# Nanobody edits against HspQ

HspQ is a small bacterial heat shock protein. The site addressed here spans strands rich in aromatic residues and the loops and helices around them. All structures and outcomes below were predicted, not measured.

Target sequence: MIFHLGQIVEHVRFGYRGVVYHCDEEFSLTEEWYDEMAKSKPPKNKPWYGVLVHGSNSATYVAQRHLTLSRNKSRIEHPDVVYYFDEFDGFEYRPRQLN

Starting nanobody (VHH): QVQLVESGGGLVQAGGSLTLSCVASGRTSSIYAMGWFRQAPGKEREFVAAINLNLDIINYADSVKGRFTISRDDAKNTVYLQMNSLKPEETAVYYCAAVLRFTTVRFPENYDYWGQGTQVTVSS

The predicted pose of the binder on its target:
Amino acid sequence: MIFHLGQIVEHVRFGYRGVVYHCDEEFSLTEEWYDEMAKSKPPKNKPWYGVLVHGSNSATYVAQRHLTLSRNKSRIEHPDVVYYFDEFDGFEYRPRQLN
Amino acid sequence: QVQLVESGGGLVQAGGSLTLSCVASGRTSSIYAMGWFRQAPGKEREFVAAINLNLDIINYADSVKGRFTISRDDAKNTVYLQMNSLKPEETAVYYCAAVLRFTTVRFPENYDYWGQGTQVTVSS
């Protein structure tokens, strides 16, 4: 896996920024989702990431090849950031301690 | 194409417990997440708990953490909400909701399918 929880990333095609809040070593949604949403057919046997999208209340599920680290390290404006992260160091977010 | 039916509501004394159930039918294999919301009279519908069925991610509202537990039984297409140490301010209609697309789980507008609701009344 190239990315980890709390990293600020950018979608290489659509240009939106977000913070990684979920990491899978391989594609972990349904085949129906893949057929409908993953039109470019990214490899399923590589990492996929959940991303909280800056400036929205939405999230995306994105293949590793479609993400890069964002050069813009500004905070991610998303209402769920506080529920997944407890600290921002000016560079990336720290995941909240879970049970 | 997804139907949700809640049950298990009722009258309980403050400090008591209830378990709510939500049975899903229809395109249940396509459900990404299921959540519980509640609405007290004159208030907005608020998030309680949610579970991502593919990724085993669980979220709770801060007001219920440590007292409420969401769980699932995939064989029965059922999600449960165990509510312990209930408070009078938790009196509300509790709704089950489901979404088939990847999204965050705390906002009601992100859910496409809703149950009819079940009344929970917590007496002081």
């Amino acid at each position: 896996m190239i990315f980890h929880l709390g990293q600020i990333v950018e979608h290489v095609r659509f240009g939106y920024r977000g913070v990684v809040y979920h990491c899978d070593e391989e594609f972990s949604l349904t085949e129906e989702w893949y057929d409908e949403m993953a039109k470019s057919k990214p490899p399923k046997n590589k990492p996929w990431y959940g991303v909280l999208v800056h400036g929205s209340n939405s999230a995306t599920y994105v293949a590793q090849r479609h993400l890069t680290l964002s050069r813009n390290k500004s905070r991610i404006e998303h209402p769920d950031v506080v529920y997944y992260f407890d600290e921002f160091d000016g560079f990336e977010y720290r995941p909240r301690q879970l049970n | 194409q997804v139907q949700l039916v809640e049950s298990g509501g009722g009258l309980v004394q403050a400090g008591g417990s209830l378990t709510l159930s939500c049975v899903a039918s229809g395109r249940t294999s396509s459900i990404y997440a299921m959540g519980w919301f509640r609405q007290a009279p004159g208030k907005e519908r608020e998030f309680v708990a949610a579970i991502n069925l593919n990724l085993d991610i669980i979220n709770y509202a801060d007001s219920v953490k440590g007292r409420f537990t969401i769980s699932r039984d995939d064989a029965k297409n059922t999600v449960y909400l165990q509510m312990n140490s209930l408070k009078p301010e938790e009196t509300a209609v509790y709704y089950c909701a489901a979404v088939l697309r990847f999204t965050t789980v705390r906002f009601p507008e992100n859910y496409d399918y809703w149950g009819q609701g079940t009344q929970v009344t917590v007496s002081s």

Numbering is sequential along each chain, not by an antibody scheme. Every edit was made in the binder, on the best design so far, called the reference.

## Arg27Tyr and Phe107Ser

Arg27 in CDR1 formed a salt bridge with target Glu32, and Phe107 in CDR3 rested against target Asn57 and Pro79. Carrying both edits, the binder was predicted to bind less readily. No reliable pose emerged. Losing the charge, the ring or both could have been responsible.

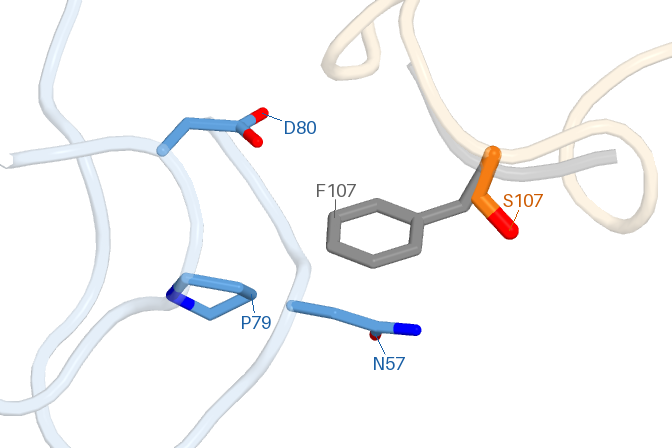
Phe107Ser near target Asn57, Pro79 and Asp80, with the old side chain gray, the new one orange and target residues blue. These views use one predicted model apiece and draw its polar contacts as dashes; the description keeps to bonds found in a majority of the models.

## Phe102Ile and Glu109Arg

In CDR3, Phe102 lay against target Tyr21, Leu29, Gly50 and Ala59 through Tyr61, while Glu109 grazed target Asn57. Predicted affinity was far lower than the reference's. The binder could not be placed with confidence, and the reshaped side chain and reversed charge could not be judged separately.

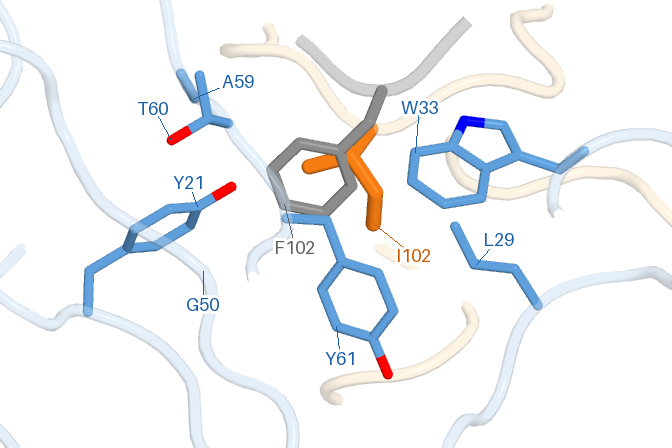
Phe102Ile among target Tyr21, Leu29, Trp33 and Tyr61.

## Leu55Met

Leu55 in CDR2 sat against target His22, Ser28 and Leu29. For this variant, the modelled strength of binding persisted. Methionine exchanged Ser28 for target Tyr61, apparently an even trade by a similarly sized hydrophobic residue.

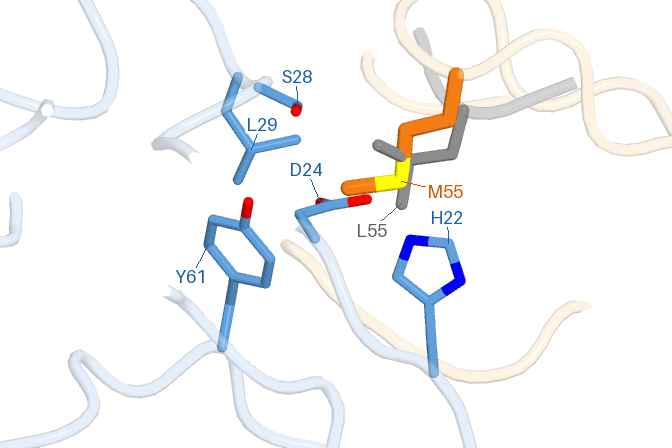
Leu55Met beside target His22, Ser28, Leu29 and Tyr61.

## Thr104Ser

Thr104 in CDR3 hydrogen-bonded to target Asp80 and the Asn57 backbone, and leaned on target His78 and Asp80. With serine, the binder was expected to bind about as before. Ser104 kept the Asp80 bond and met target Ser58, while binder Arg106 gained contact with Asp80. The retained hydroxyl probably mattered more than the lost methyl.

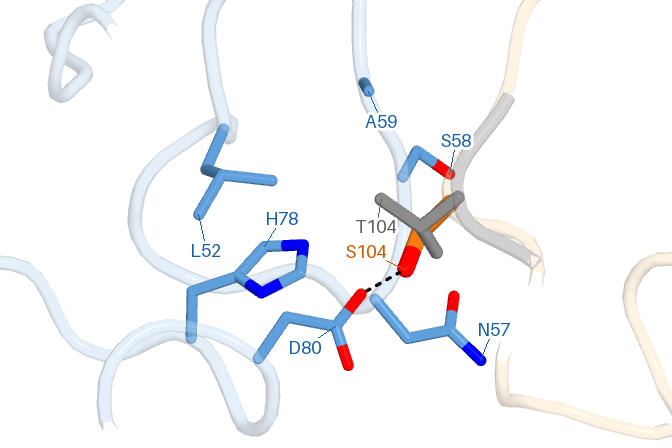
Thr104Ser near target Asn57, Ser58, His78 and Asp80.

## Asn52Thr and Phe107Leu

Asn52 in CDR2 had no consistent target partner, and Phe107 touched target Asn57 and Pro79. Computed affinity was higher, so this design became the reference. Thr52 likewise made no lasting contact, while Leu107 added target Asp80. Leucine may have fitted that loop better, but an indirect contribution from Thr52 could not be excluded.

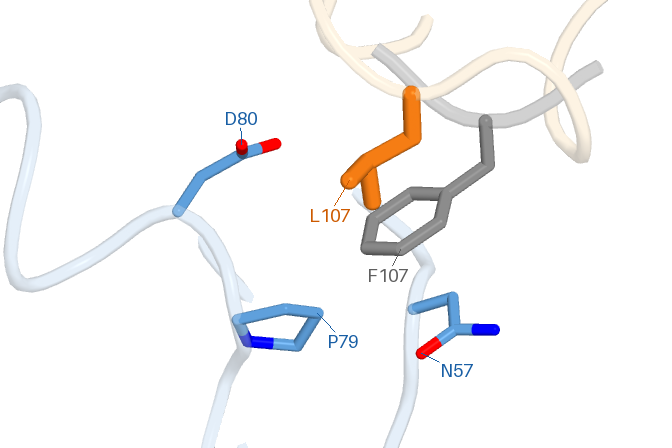
Phe107Leu beside target Asn57, Pro79 and Asp80.

## Asn54Asp and Ile57Leu

In this reference's CDR2, Asn54 only brushed target Ser28 and Thr30, and Ile57 brushed target His22. The predicted strength of binding held roughly steady. Both replacements remained marginal, with Asp54 also skimming target Leu29, so there was probably little to gain or lose.

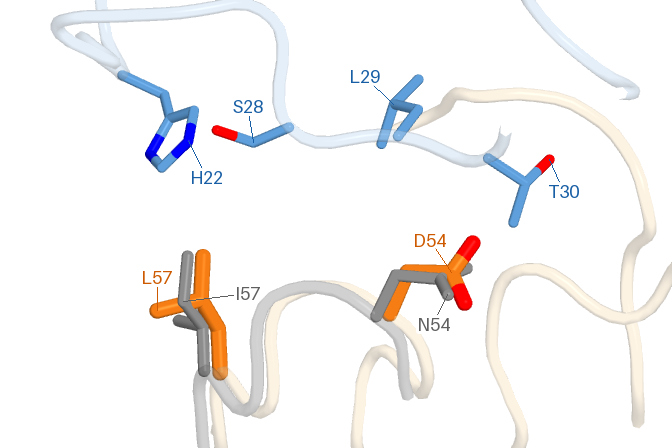
Asn54Asp and Ile57Leu near target His22, Ser28, Leu29 and Thr30.

## Thr103Val

Thr103 in CDR3 lightly touched target Tyr21, Asn57 and Ala59. With valine, the binder was predicted to bind less readily. Val103 no longer reached Asn57, and binder Leu107 lost target Pro79. Replacing a hydroxyl with a methyl may have shifted the loop.

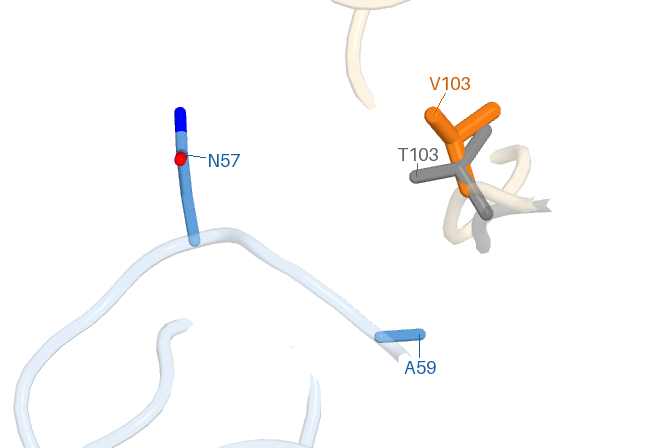
Thr103Val near target Asn57 and Ala59.

## Thr104Ala

Thr104 now lay against target Tyr21 and Asp80, hydrogen-bonding to the latter. Modelled affinity was far below the reference's, with no dependable pose. Since serine had been tolerated, the missing hydroxyl was the likely cause.

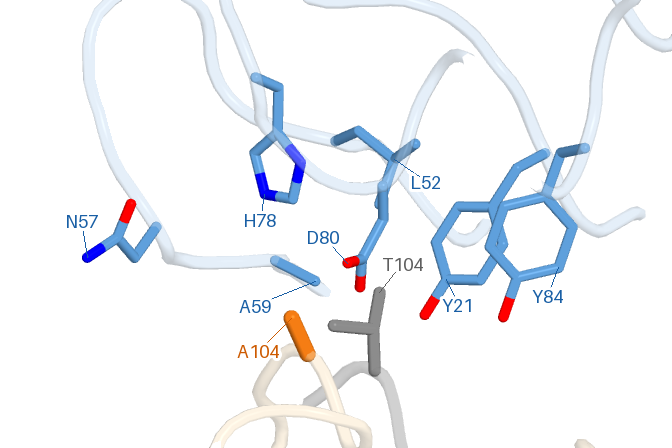
Thr104Ala among target Tyr21, Asn57, His78 and Asp80.

## Phe102Lys

Phe102 covered target Tyr21, Gly50, Ala59, Thr60 and Tyr61. For the lysine variant, predicted binding strength shrank sharply. The complex was left uncertain, plausibly because burying a charge in this largely nonpolar patch was costly.

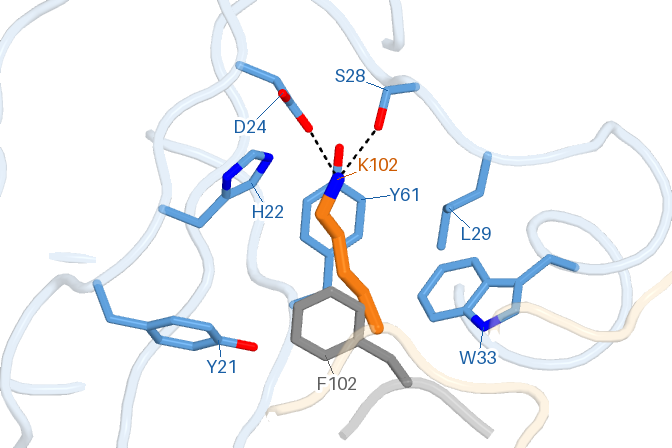
Phe102Lys near target Tyr21, Leu29, Trp33 and Tyr61.

## Phe102Pro

This edit removed the same ring from the patch around target Tyr21 and Tyr61. With proline, the binder was expected to bind far less readily. No convincing pose was found. Proline restricts the backbone and lacks an amide hydrogen, so it may have distorted CDR3.

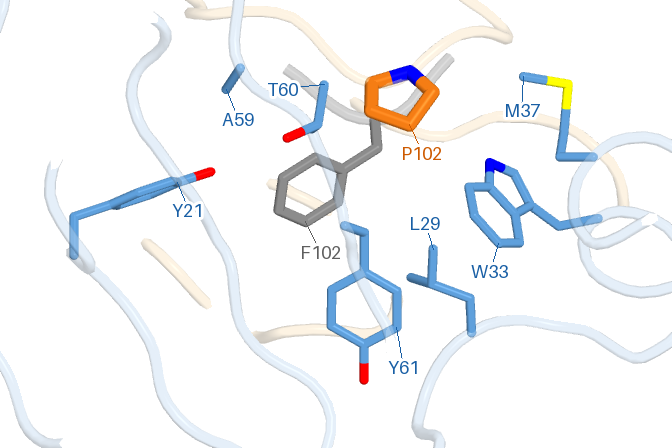
Phe102Pro near target Tyr21, Trp33, Thr60 and Tyr61.

## Arg106Ile

Arg106 in CDR3 rested on target Tyr83. Computed affinity was much lower than the reference's, and the binder's position was unresolved. Arginine's long chain and flat, charged tip suit an aromatic face, a contact that short, branched isoleucine probably could not reproduce.

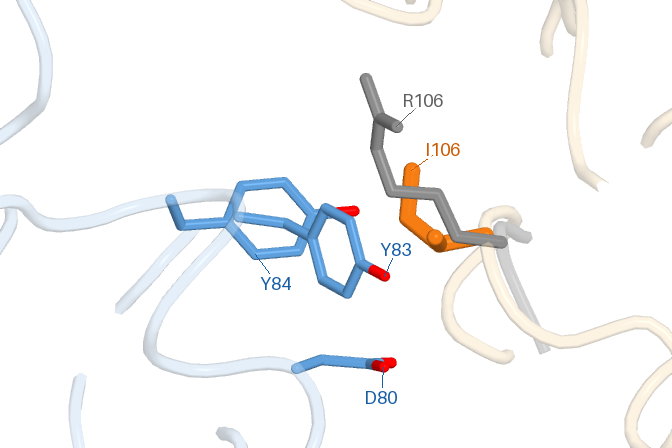
Arg106Ile near target Asp80, Tyr83 and Tyr84.

## Thr103Arg and Thr104His

Thr103 skimmed target Tyr21, Asn57 and Ala59, while Thr104 touched target Tyr21 and hydrogen-bonded to Asp80. Modelled binding strength shrank greatly, leaving no trustworthy pose. Two bulky residues may have crowded the interface, and the hydroxyl at 104 was gone, but neither edit was tested alone.

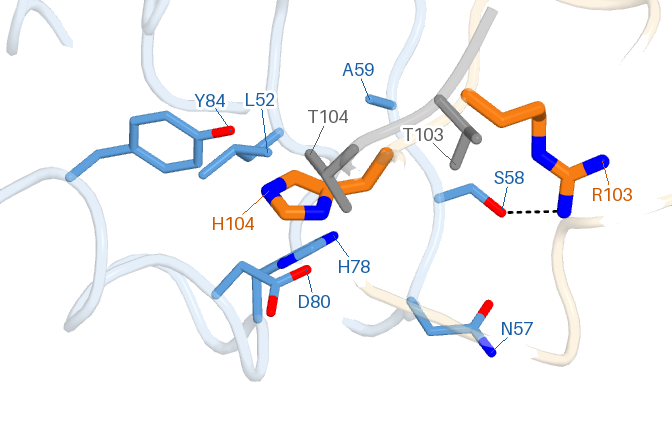
Thr103Arg and Thr104His near target Asn57, Ala59, His78 and Asp80.

## Leu107Tyr

Leu107 lay along target Asn57, Pro79 and Asp80. With tyrosine, the binder was predicted to bind far more readily, and this design became the reference. Tyr107 kept those contacts and hydrogen-bonded to Asp80. Binder Thr104 gave up its own Asp80 bond but regained target His78 and the Asn57 backbone, and binder Glu109 bonded to Asn57. A ring tipped with a hydrogen-bond donor seemed well matched to a proline beside an aspartate.

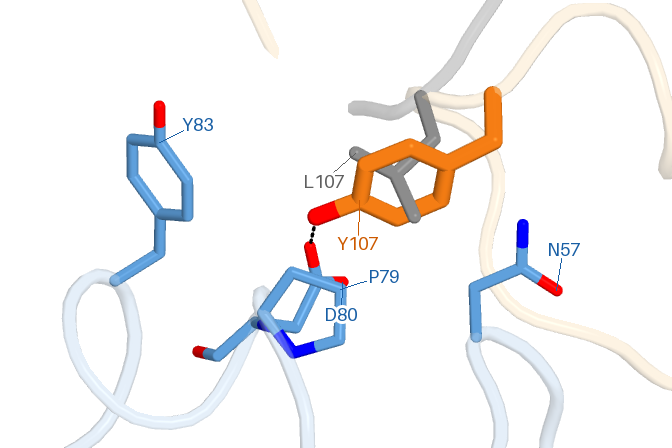
Leu107Tyr beside target Asn57, Pro79, Asp80 and Tyr83.

## Leu100Tyr

Leu100 in CDR3 made only glancing contact with target Trp33. Predicted affinity was about the same as the reference's. Tyr100 came no further into contact, which suggested a position at the rim.

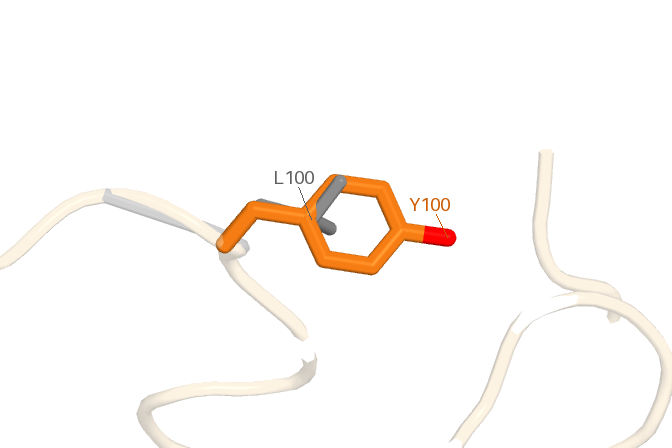
Leu100Tyr, with no target residue close enough to be drawn.

## Phe102Val

Phe102 still covered target Tyr21, Gly50 and Ala59 through Tyr61. For the valine variant, computed binding strength grew, and it became the reference. Val102 met target Trp33, Thr60 and Tyr61. In CDR2, Leu55 gained target Tyr61 and Ile57 gained target Tyr21 and Tyr84, though binder Glu109 packed less against target Asn57.

A smaller hydrophobic side chain may have let CDR2 settle closer. The contacts did not explain why the similar isoleucine had fared so differently, but that design also carried Glu109Arg and lacked Tyr107.

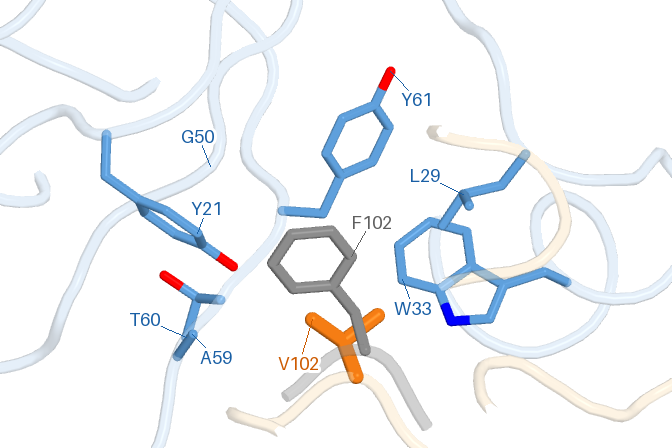
Phe102Val among target Tyr21, Trp33, Thr60 and Tyr61.

## Arg106Ile with Val102 and Tyr107 in place

Arg106 still rested on target Tyr83. With isoleucine there, the binder was expected to bind far less readily. Again no credible pose emerged, suggesting that the gains elsewhere could not stand in for arginine.

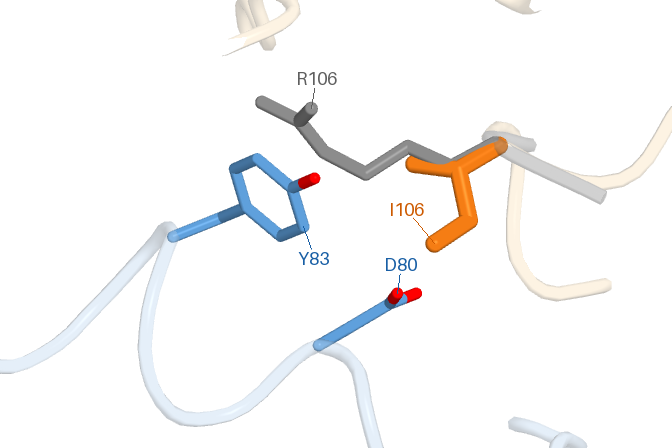
Arg106Ile near target Asp80 and Tyr83.

## Leu55Tyr

Leu55 now nestled against target His22, Ser28, Leu29 and Tyr61. Modelled affinity was far lower than the reference's. Tyr55 lost Tyr61, binder Ile57 lost target Tyr84, and the salt bridge from binder Arg27 to target Glu32 broke. Unlike flexible methionine, the rigid ring may have pushed the binder out of position.

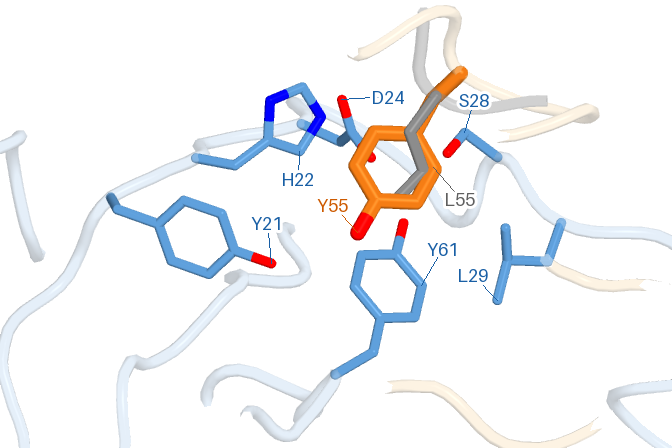
Leu55Tyr beside target His22, Ser28, Leu29 and Tyr61.

## Asn54Arg

Asn54 leaned on target Leu29. For the arginine variant, the predicted strength of binding was about unchanged. Arg54 kept Leu29 and added target Thr30. Aspartate had also been tolerated, alongside Ile57Leu, so this position was probably exposed enough to accept either charge.

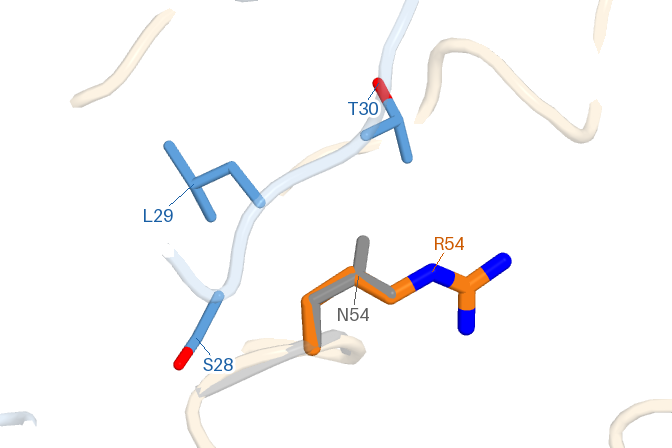
Asn54Arg near target Ser28, Leu29 and Thr30.

## The best design

The last reference carried Asn52Thr, Phe102Val and Phe107Tyr, the latter reached through leucine. It was predicted to bind far better than the starting nanobody, with a confidently modelled interface.

Final sequence: QVQLVESGGGLVQAGGSLTLSCVASGRTSSIYAMGWFRQAPGKEREFVAAITLNLDIINYADSVKGRFTISRDDAKNTVYLQMNSLKPEETAVYYCAAVLRVTTVRYPENYDYWGQGTQVTVSS

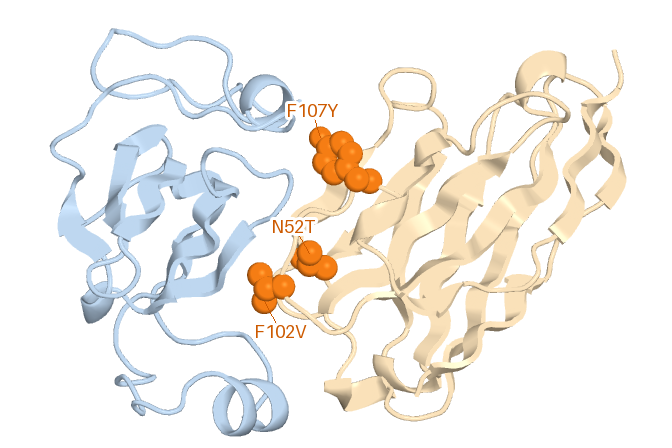
The final complex, with the target pale blue, the binder pale orange and side chains that differ from the start as orange spheres.

## What HspQ wants from a binder

The predictions favored a CDR3 that engaged target Asn57 and the stretch from His78 to Tyr83. Binder position 107 did best as tyrosine, lying on target Pro79 and bonding to Asp80. Position 104 needed a small hydroxyl-bearing residue, 103 preferred threonine, and 106 favored arginine against target Tyr83. At 102, compact valine suited target Trp33 and Tyr61, at least with Tyr107 present.

In CDR2, the models favored leucine or methionine at 55, against target His22 and Leu29. In the final complex, binder Ile57 and Asn59 also engaged target Tyr84, and CDR1 paired Arg27 with target Glu32 and Glu36, though none of these residues was edited alone. Binder positions 54 and 100 appeared permissive.

The predictions argued against lysine or proline at 102, valine at 103, alanine at 104, bulky residues at 103 and 104 together, isoleucine at 106 and tyrosine at 55.